User: The target is recombination endonuclease VII from Streptomyces.

Target sequence: MGGSAFSQGVEERIGEGRARSADGRGDSGVRPAGAEGSPVEAVATSARSRTGRLSTVPYIASWSQERMRRPPVVRRTGAEGEGIGFPGESAYDRDWRGVLWTRQILARGKGRPQYHTVHTLRQRRAMRHMLCQVCGGPTPEDGPRLFVLRDVGRPVEEGERTTAPPVCVPCARISVRECPRLREGHVAALVGRPYAWGVAGIVHHPVTLEPLDTALQEVSYEDLAVRWTLAHRLIVTLHDCTPVDLDALAA

Starting minibinder: MSKELEELTNKLQKEFEKQGKNETIDEVIKAVFKLVPDYALAKEVLKELAKKGEADKDFAEIVLEELEN

In silico complex, binder last:
């Protein structure tokens, strides 16, 4: 039996299992982006998963040797105004919208698979290109994409934000049948229009450059705060959602 | 397939296997250009590397996509 499908802990479900309040307030009531962003673990659910083969570990899962690099954050002025940067940064530290991204070692397959964590670059890649979070292959380009989220007592809703990349039907079927956590609480939808919305990241104070919060915050590309945000995950909004039952799709 | 292309592909593969994989995407791209300074040839080498195996495919495809960003 494979491990848990959580990614980066519960912070990717802002307001679901941990109050957004470091101030002691209760649950936010807002279903956060990305039920686990974590790859489902079903492809690695047998004794075979103990062999460490790449094909048995979800594509976006981190491996233990893929440590985060944390250079100091500095002030930088770009074409869009002031924001954060790295000393000696390169164009490859920013995505196509100019947002600064955290650095993580790229060493898939090295060490132990970490089913509770998500590799920042592979998550971004999967979200940008609508790749299956489990196998890393394309999802169908000429139709709606399948998304599977944690069940929080409601279906996938129109306009819902998520950090969970899509999943192809074969991988979704295997995952929900073989991963105990997904069998206990998932919802699925076919999504016609998954649009890039922003990032989940660490927002920095524009004067002191200190993080405002240690938890990832959801920041829209339309929010000026994005220039002060060190991105960890790409967020999409889900539009034209049709709820589906994965068991009914398992033909 | 040119002899040069095959040799560079094998050299890049060996380099990445030997480094212990303590590299961010920026460091990986620098290492590619250190071995293959020509942009067009580097892309061809990465395409050939992507054919070698599942780990090399994923790695090479990520690097190719970042080069084209």
């Amino acid at each position: 039996m494979g491990g848990s499908a959580f990614s980066q802990g519960v912070e990717e479900r802002i307001g679901e299992g941990r109050a957004r309040s470091a101030d002691g307030r209760g649950d936010s009531g807002v279903r956060p982006a990305g039920a686990e962003g974590s790859p489902v673990e079903a492809v690695a659910t047998s004794a075979r998963s103990r062999t460490g083969r790449l094909s048995t570990v979800p594509y976006i899962a981190s491996w233990s040797q893929e440590r985060m690099r944390r250079p100091p954050v500095v002030r930088r002025t770009g074409a869009e105004g002031e924001g954060i940067g790295f000393p000696g940064e390169s164009a490859y530290d920013r995505d196509w919208r100019g947002v600064l991204w955290t650095r993580q070692i790229l060493a898939r397959g090295k060490g132990r698979p970490q089913y509770h964590t998500v590799h920042t670059l592979r998550q971004r890649r999967a979200m940008r290109h609508m790749l299956c979070q489990v196998c890393g292959g394309p999802t169908p380009e000429d139709g709606p994409r399948l998304f599977v989220l944690r069940d929080v007592g409601r279906p996938v809703e129109e306009g819902e934000r998520t950090t969970a990349p899509p999943v192809c039907v074969p991988c979704a079927r295997i995952s929900v049948r073989e991963c105990p956590r997904l069998r206990e609480g998932h919802v699925a939808a076919l999504v016609g229009r998954p649009y890039a919305w922003g990032v989940a990241g660490i927002v920095h104070h524009p004067v002191t450059l200190e993080p405002l919060d240690t938890a990832l915050q959801e920041v829209s590309y339309e929010d000026l705060a994005v220039r002060w945000t060190l991105a960890h995950r790409l967020i999409v909004t889900l539009h034209d959602c049709t709820p589906v039952d994965l068991d009914a799709l398992a033909a | 397939m040119s002899k040069e292309l095959e040799e560079l592909t094998n050299k890049l593969q060996k380099e990445f296997e030997k480094q212990g994989k303590n590299e961010t995407i920026d460091e990986v791209i620098k290492a590619v250009f250190k071995l293959v300074p020509d942009y067009a040839l580097a892309k061809e080498v990465l395409k050939e590397l992507a054919k070698k195996g599942e780990a090399d495919k994923d790695f090479a495809e990520i690097v190719l996509e970042e080069l084209e960003n």

All structures and binding outcomes here are predictions, not measurements.

In helix 4, binder Asp58 hydrogen-bonds to target Tyr59 and rests against it. Determine whether binding rises after D58V.

Model: No, predicted binding falls, so the starting design remains the reference. The variant has no reliable docked position. Valine cannot form a side-chain hydrogen bond, which may explain the loss.

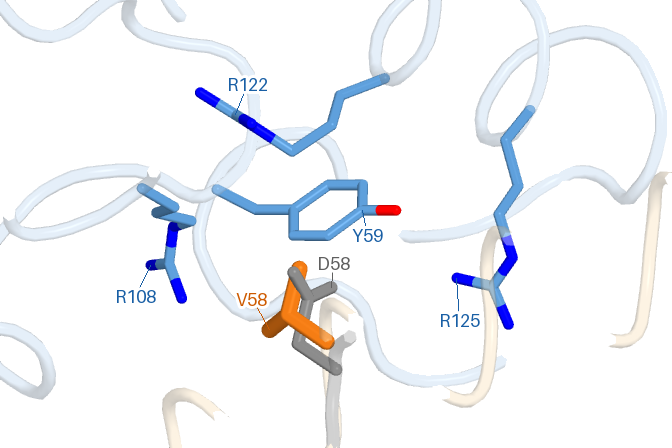
D58V, with the old side chain gray, the new one orange, and target Tyr59, Arg108, Arg122 and Arg125 blue. Throughout, dashed lines are the polar contacts of just the one model drawn; the text counts only contacts that most of the models share.

User: Binder Glu27, in helix 2, forms a salt bridge with target Arg69. Should E27Y be considered a gain-of-binding variant?

Model: No, it is predicted to lose binding. Its placement is uncertain, but neutral tyrosine probably cannot replace the charge pairing.

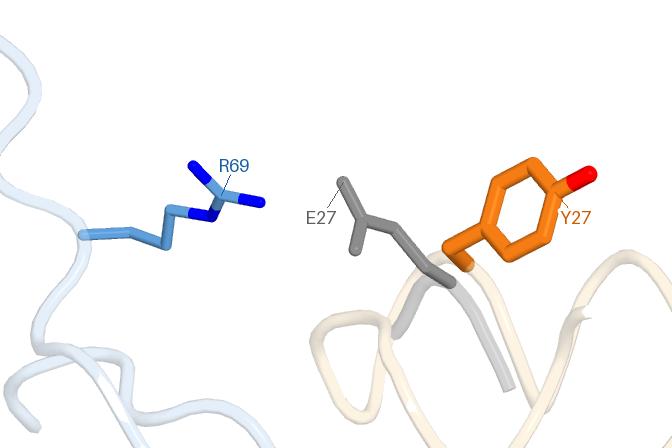
E27Y beside target Arg69.

User: Binder Glu65, in helix 4, lies against target Arg125 and pairs with its charge. Can I order E65R without worrying about losing binding?

Model: No, binding is expected to drop. No dependable complex emerges, plausibly because the swap brings a positive charge to an arginine-rich target helix.

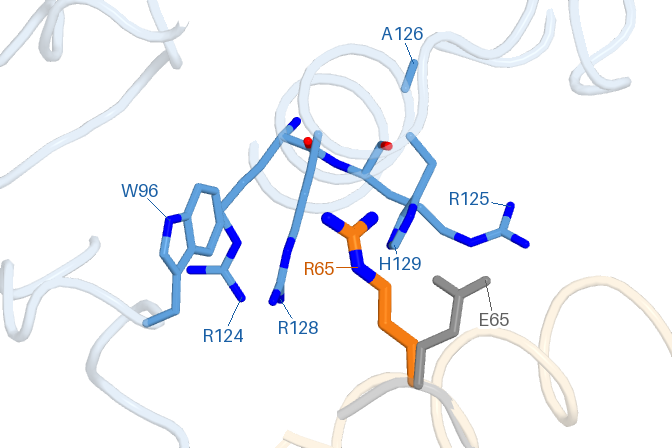
E65R laid onto the earlier design's pose, near target Arg124, Arg125, Arg128 and His129.

User: The backbone of binder loop residue Asn22 hydrogen-bonds to target Arg69. Does N22Y bind more tightly or more loosely than the reference?

Model: More loosely, by prediction, and without a settled position. A backbone bond needs no particular side chain, so the old contact does not explain this; perhaps the ring suits the loop poorly.

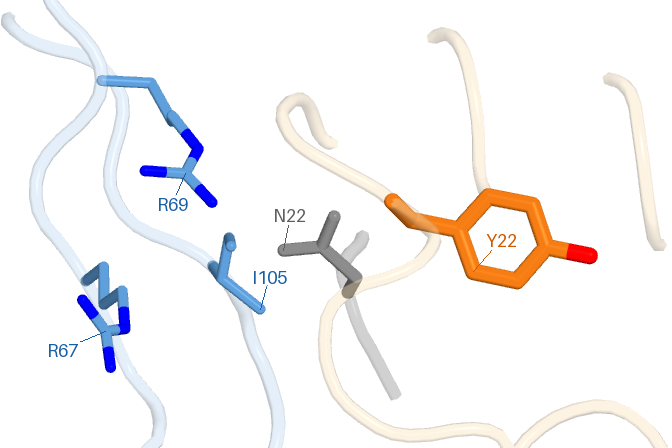
N22Y near target Arg67, Arg69 and Ile105.

User: Binder Glu61 and Glu65 both form salt bridges from helix 4 to target Arg125. How would E61D + E65F change the interaction?

Model: It would strengthen it greatly in the model, and this variant becomes the reference. Asp61 keeps the bridge and also presses against Arg125, while Phe65 nestles among target Arg124, Arg125, Arg128 and His129. Binder Asp58 leaves target Tyr59 to contact Arg108 and bridge to Arg122. An aromatic ring likely suits the flat faces of arginine and histidine, though this comparison cannot divide the credit between the swaps.

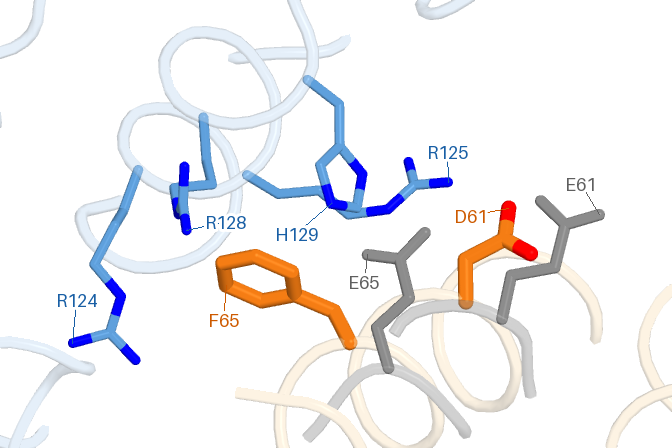
E61D + E65F with target Arg124, Arg125, Arg128 and His129.

User: Binder loop residue Lys21 now only grazes target Ile105. Does K21G hurt binding?

Model: No, it is predicted to help, and the swap joins the reference. Gly21 lightly brushes target Gln65, Ile105, Leu106 and Ala107. Losing the side chain may let the binder's loop settle more comfortably against the target's loops.

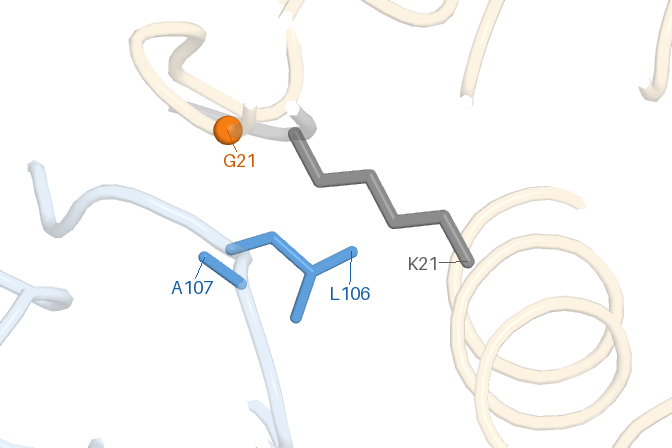
K21G beside target Leu106 and Ala107.

User: Binder Asp58 contacts target Arg108 and Arg122, close to the like charge of target Glu66, while binder Phe65 lies on the arginine-rich helix. Determine whether binding rises after D58E + F65R.

Model: No, computed binding falls sharply, leaving no trustworthy pose. Replacing the ring with a positive charge among arginines is a likely cause, but Glu58 may contribute.

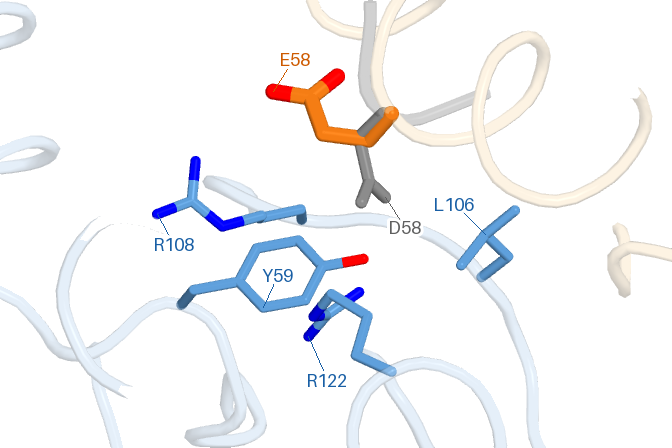
D58E laid onto the earlier design's pose, near target Tyr59, Leu106, Arg108 and Arg122.

User: Binder loop residue Glu23 shares a backbone-to-backbone hydrogen bond with target Leu106. Should E23Y be considered a gain-of-binding variant?

Model: No, the predicted effect is neutral, and the reference stands. Tyr23 keeps the bond, presumably because it involves only main-chain atoms. Binder Asn22 picks up target Ile105, while it and Thr24 let go of target Arg69.

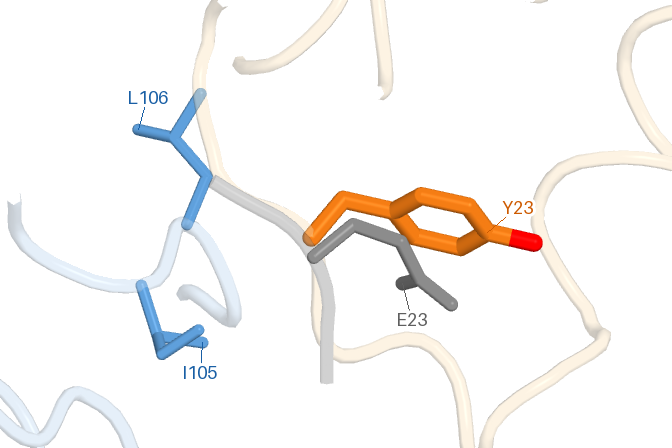
E23Y beside target Ile105 and Leu106.

User: Binder Glu54, in helix 4, makes only glancing contact with target Arg108. Can I order E54Y without risking binding?

Model: No, binding is expected to drop steeply. Tyr54 finds no consistent partner, although binder Asn69 gains a hydrogen bond to target Arg128. These contacts do not account for so large a loss.

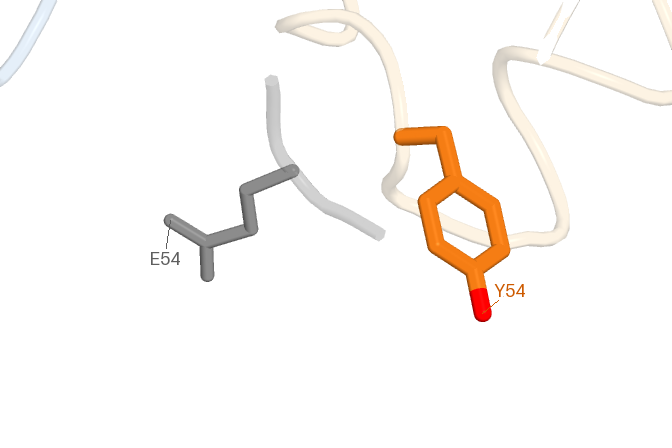
E54Y with the old binder laid onto the new pose and no target residue close enough to draw.

User: Binder Gly21 skims target Gln65, Ile105, Leu106 and Ala107. Does G21Y bind more tightly or more loosely than the reference?

Model: Far more loosely, in the prediction. Tyr21 skims the same residues except Gln65. Binder Ile25 gains target Leu106, but binder Asn22 loses its backbone bond to target Arg69. With both lysine and tyrosine trailing glycine, this loop probably benefits from glycine's small size or backbone freedom.

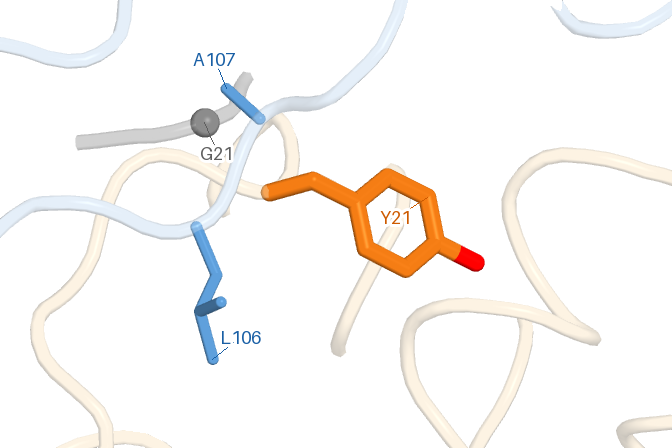
G21Y beside target Leu106 and Ala107.

User: Binder Phe59, in helix 4, leans on target Leu106. How would F59I change the interaction?

Model: It would strengthen the modelled interaction, so the reference takes on Ile59. The new residue hardly reaches Leu106, but the backbones of binder Gly20 and Gly21 now hydrogen-bond to target Gln65, and binder Glu54 bonds to the backbone of target Ser55. The smaller side chain may let the binder seat better elsewhere.

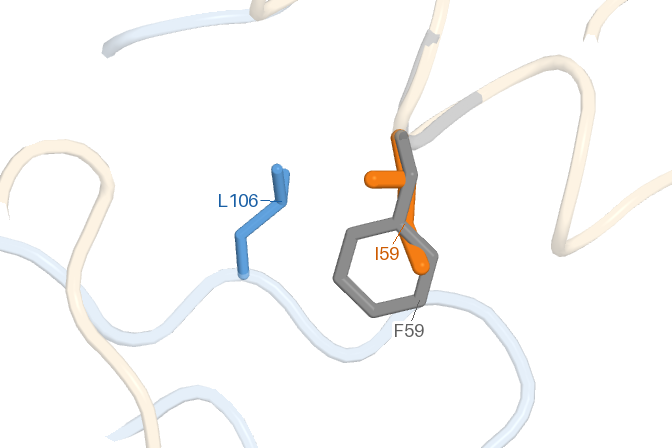
F59I beside target Leu106.

User: Binder Asp58 bridges to target Arg122, and binder Phe65 covers target Arg124, Arg125, Arg128 and His129. Does D58E + F65D hurt binding?

Model: Yes, it hurts predicted binding. Glu58 bridges to target Arg108 instead, while Asp65 bridges to Arg125 and touches His129. The bonds to target Gln65 disappear, and binder Asp26 nears the like charge of target Asp93. The new charge pairs may not make up for the ring's broad contact, though neither swap is isolated.

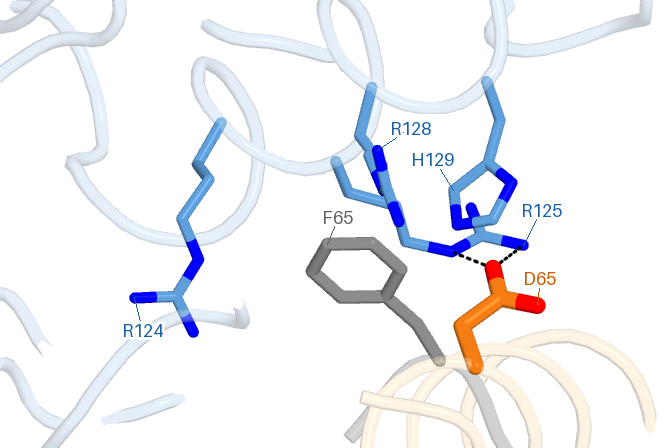
F65D with target Arg124, Arg125, Arg128 and His129.

User: Binder Glu23 bonds through its backbone to target Leu106, and binder Glu66, in helix 4, bridges to target Arg124. Determine whether binding rises after E23V + E66D.

Model: No, predicted binding falls a long way, although both contacts survive. Binder Glu54 trades target Ser55 for a bridge to Arg108, the bonds to target Gln65 are lost, and binder Asp26 approaches target Asp93. Branched valine might strain the loop, or shorter aspartate might pull the binder out of place.

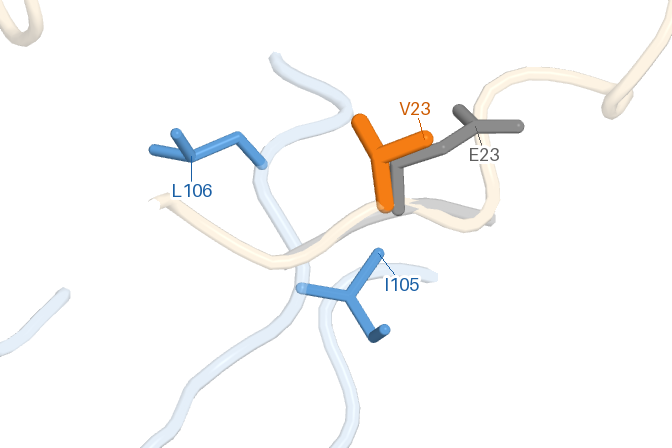
E23V beside target Ile105 and Leu106.

User: Binder Phe65 spans target Arg124, Arg125, Arg128 and His129. Should F65L be considered a gain-of-binding variant?

Model: No, it shows a large computed loss. Leu65 retains only Arg125 and His129, and the binder's bonds to target Gln65 and Ser55 vanish. This lone swap suggests that hydrophobicity is not enough and that the broad, flat ring matters.

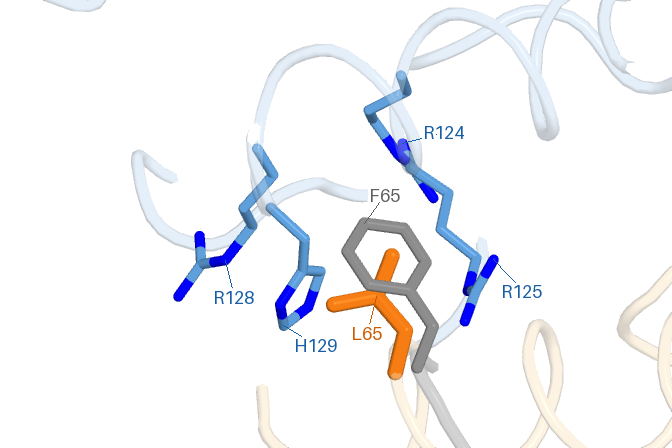
F65L with target Arg124, Arg125, Arg128 and His129.

User: Binder Ile29, in helix 2, sits against target Tyr92. Can I order I29R without worrying about losing binding?

Model: No, binding is predicted to drop. Arg29 still meets Tyr92, but binder Asp26 loses its hydrogen bond to target Ser90, and binder Glu66 gives up its bridge to target Arg124 while gaining Tyr92. A long, positive side chain may disturb these acidic residues.

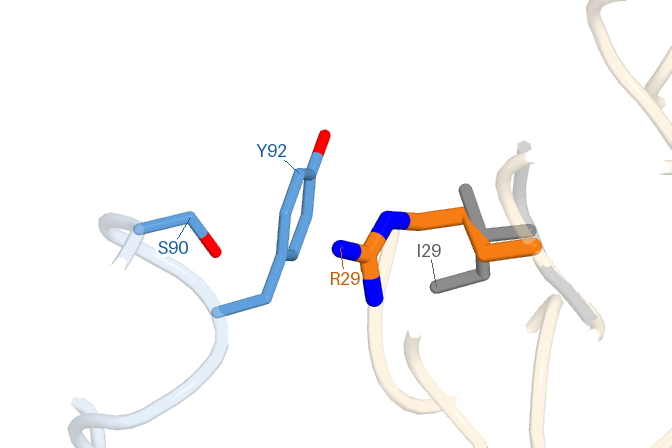
I29R near target Ser90 and Tyr92.

User: Binder Asn22 bonds through its backbone to target Arg69, and binder Phe65 rests on the arginine-rich helix. Does N22D + F65S bind more tightly or more loosely than the reference?

Model: More loosely, as modelled. Asp22 keeps the backbone bond and adds a salt bridge to Arg69. Ser65 touches target Arg125 and hydrogen-bonds to His129 and, through its own backbone, to Arg128. The bonds to target Gln65 are lost. Removing the ring probably outweighs the polar gains, but the effect of Asp22 alone is unknown.

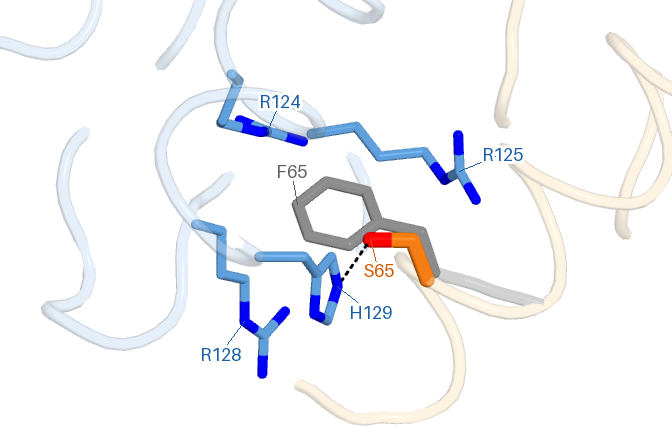
F65S with target Arg124, Arg125, Arg128 and His129.

User: Binder Asp58 touches target Arg108 and bridges to Arg122, with target Glu66 nearby. How would D58S change the interaction?

Model: It likely wouldn't change it, according to the prediction, so the reference keeps Asp58. Ser58 hydrogen-bonds to Arg108, and binder Phe65 and Glu66 gain contact with target Leu121. Losing the bridge may be offset by the new bond and by relief from repulsion with target Glu66.

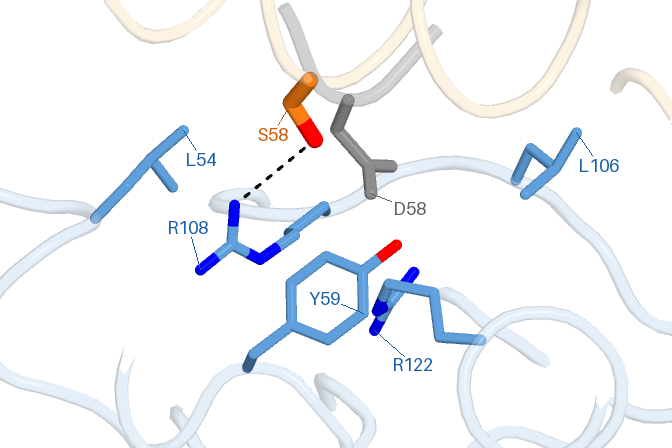
D58S near target Tyr59, Leu106, Arg108 and Arg122.

User: Binder Glu27 pairs with target Arg69, and binder Asp58 with target Arg122. Does E27D + D58W hurt binding?

Model: Yes, predicted binding suffers badly, and the variant cannot be placed with confidence. Asp27 may be too short for its bridge, and tryptophan may crowd a charged site; either or both could be responsible.

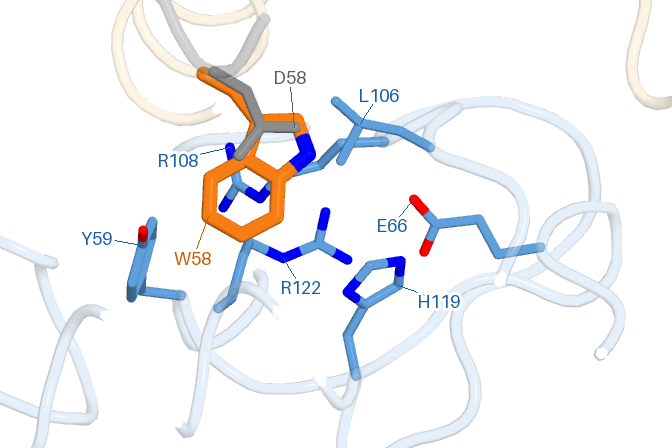
D58W laid onto the earlier design's pose, near target Tyr59, Glu66, Arg108 and Arg122.

User: Which design ranks best overall, and what does this target want from a binder?

Model: The best carries K21G + F59I + E61D + E65F. It is predicted to bind far better than the start, with a confidently modelled interface.

Its sequence: MSKELEELTNKLQKEFEKQGGNETIDEVIKAVFKLVPDYALAKEVLKELAKKGEADKDIADIVLFELEN

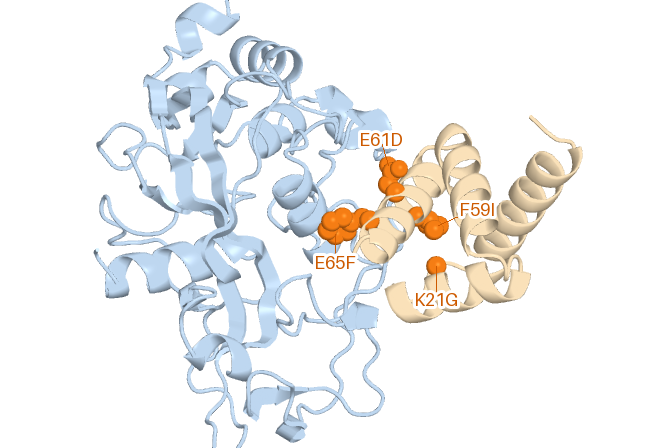
The whole final complex, with the target pale blue, the binder pale orange and side chains that differ from the start as orange spheres.

The predictions favor an aromatic ring at binder position 65, lying across target Arg124, Arg125, Arg128 and His129 and flanked by acids: binder Asp61 pairs with Arg125 and binder Glu66 with Arg124. Binder Glu27 supplies another bridge, to target Arg69. Hydrophobic contact comes from binder Ile25 and Ile62 on target Leu121, and binder Ile29 and Leu67 on target Tyr92.

They also favor glycine at binder position 21 and isoleucine over phenylalanine at 59, with the binder's loop bonding through its backbone to target Gln65, Arg69 and Leu106. Binder position 58 suits a small polar residue, aspartate or serine, and 23 tolerates tyrosine.

On the binder, they argue against arginine at 29 or 65, leucine at 65, valine at 58, and tyrosine at 21, 22, 27 or 54. Even on this arginine-rich surface, variants that gain salt bridges while giving up Phe65 are expected to bind less well.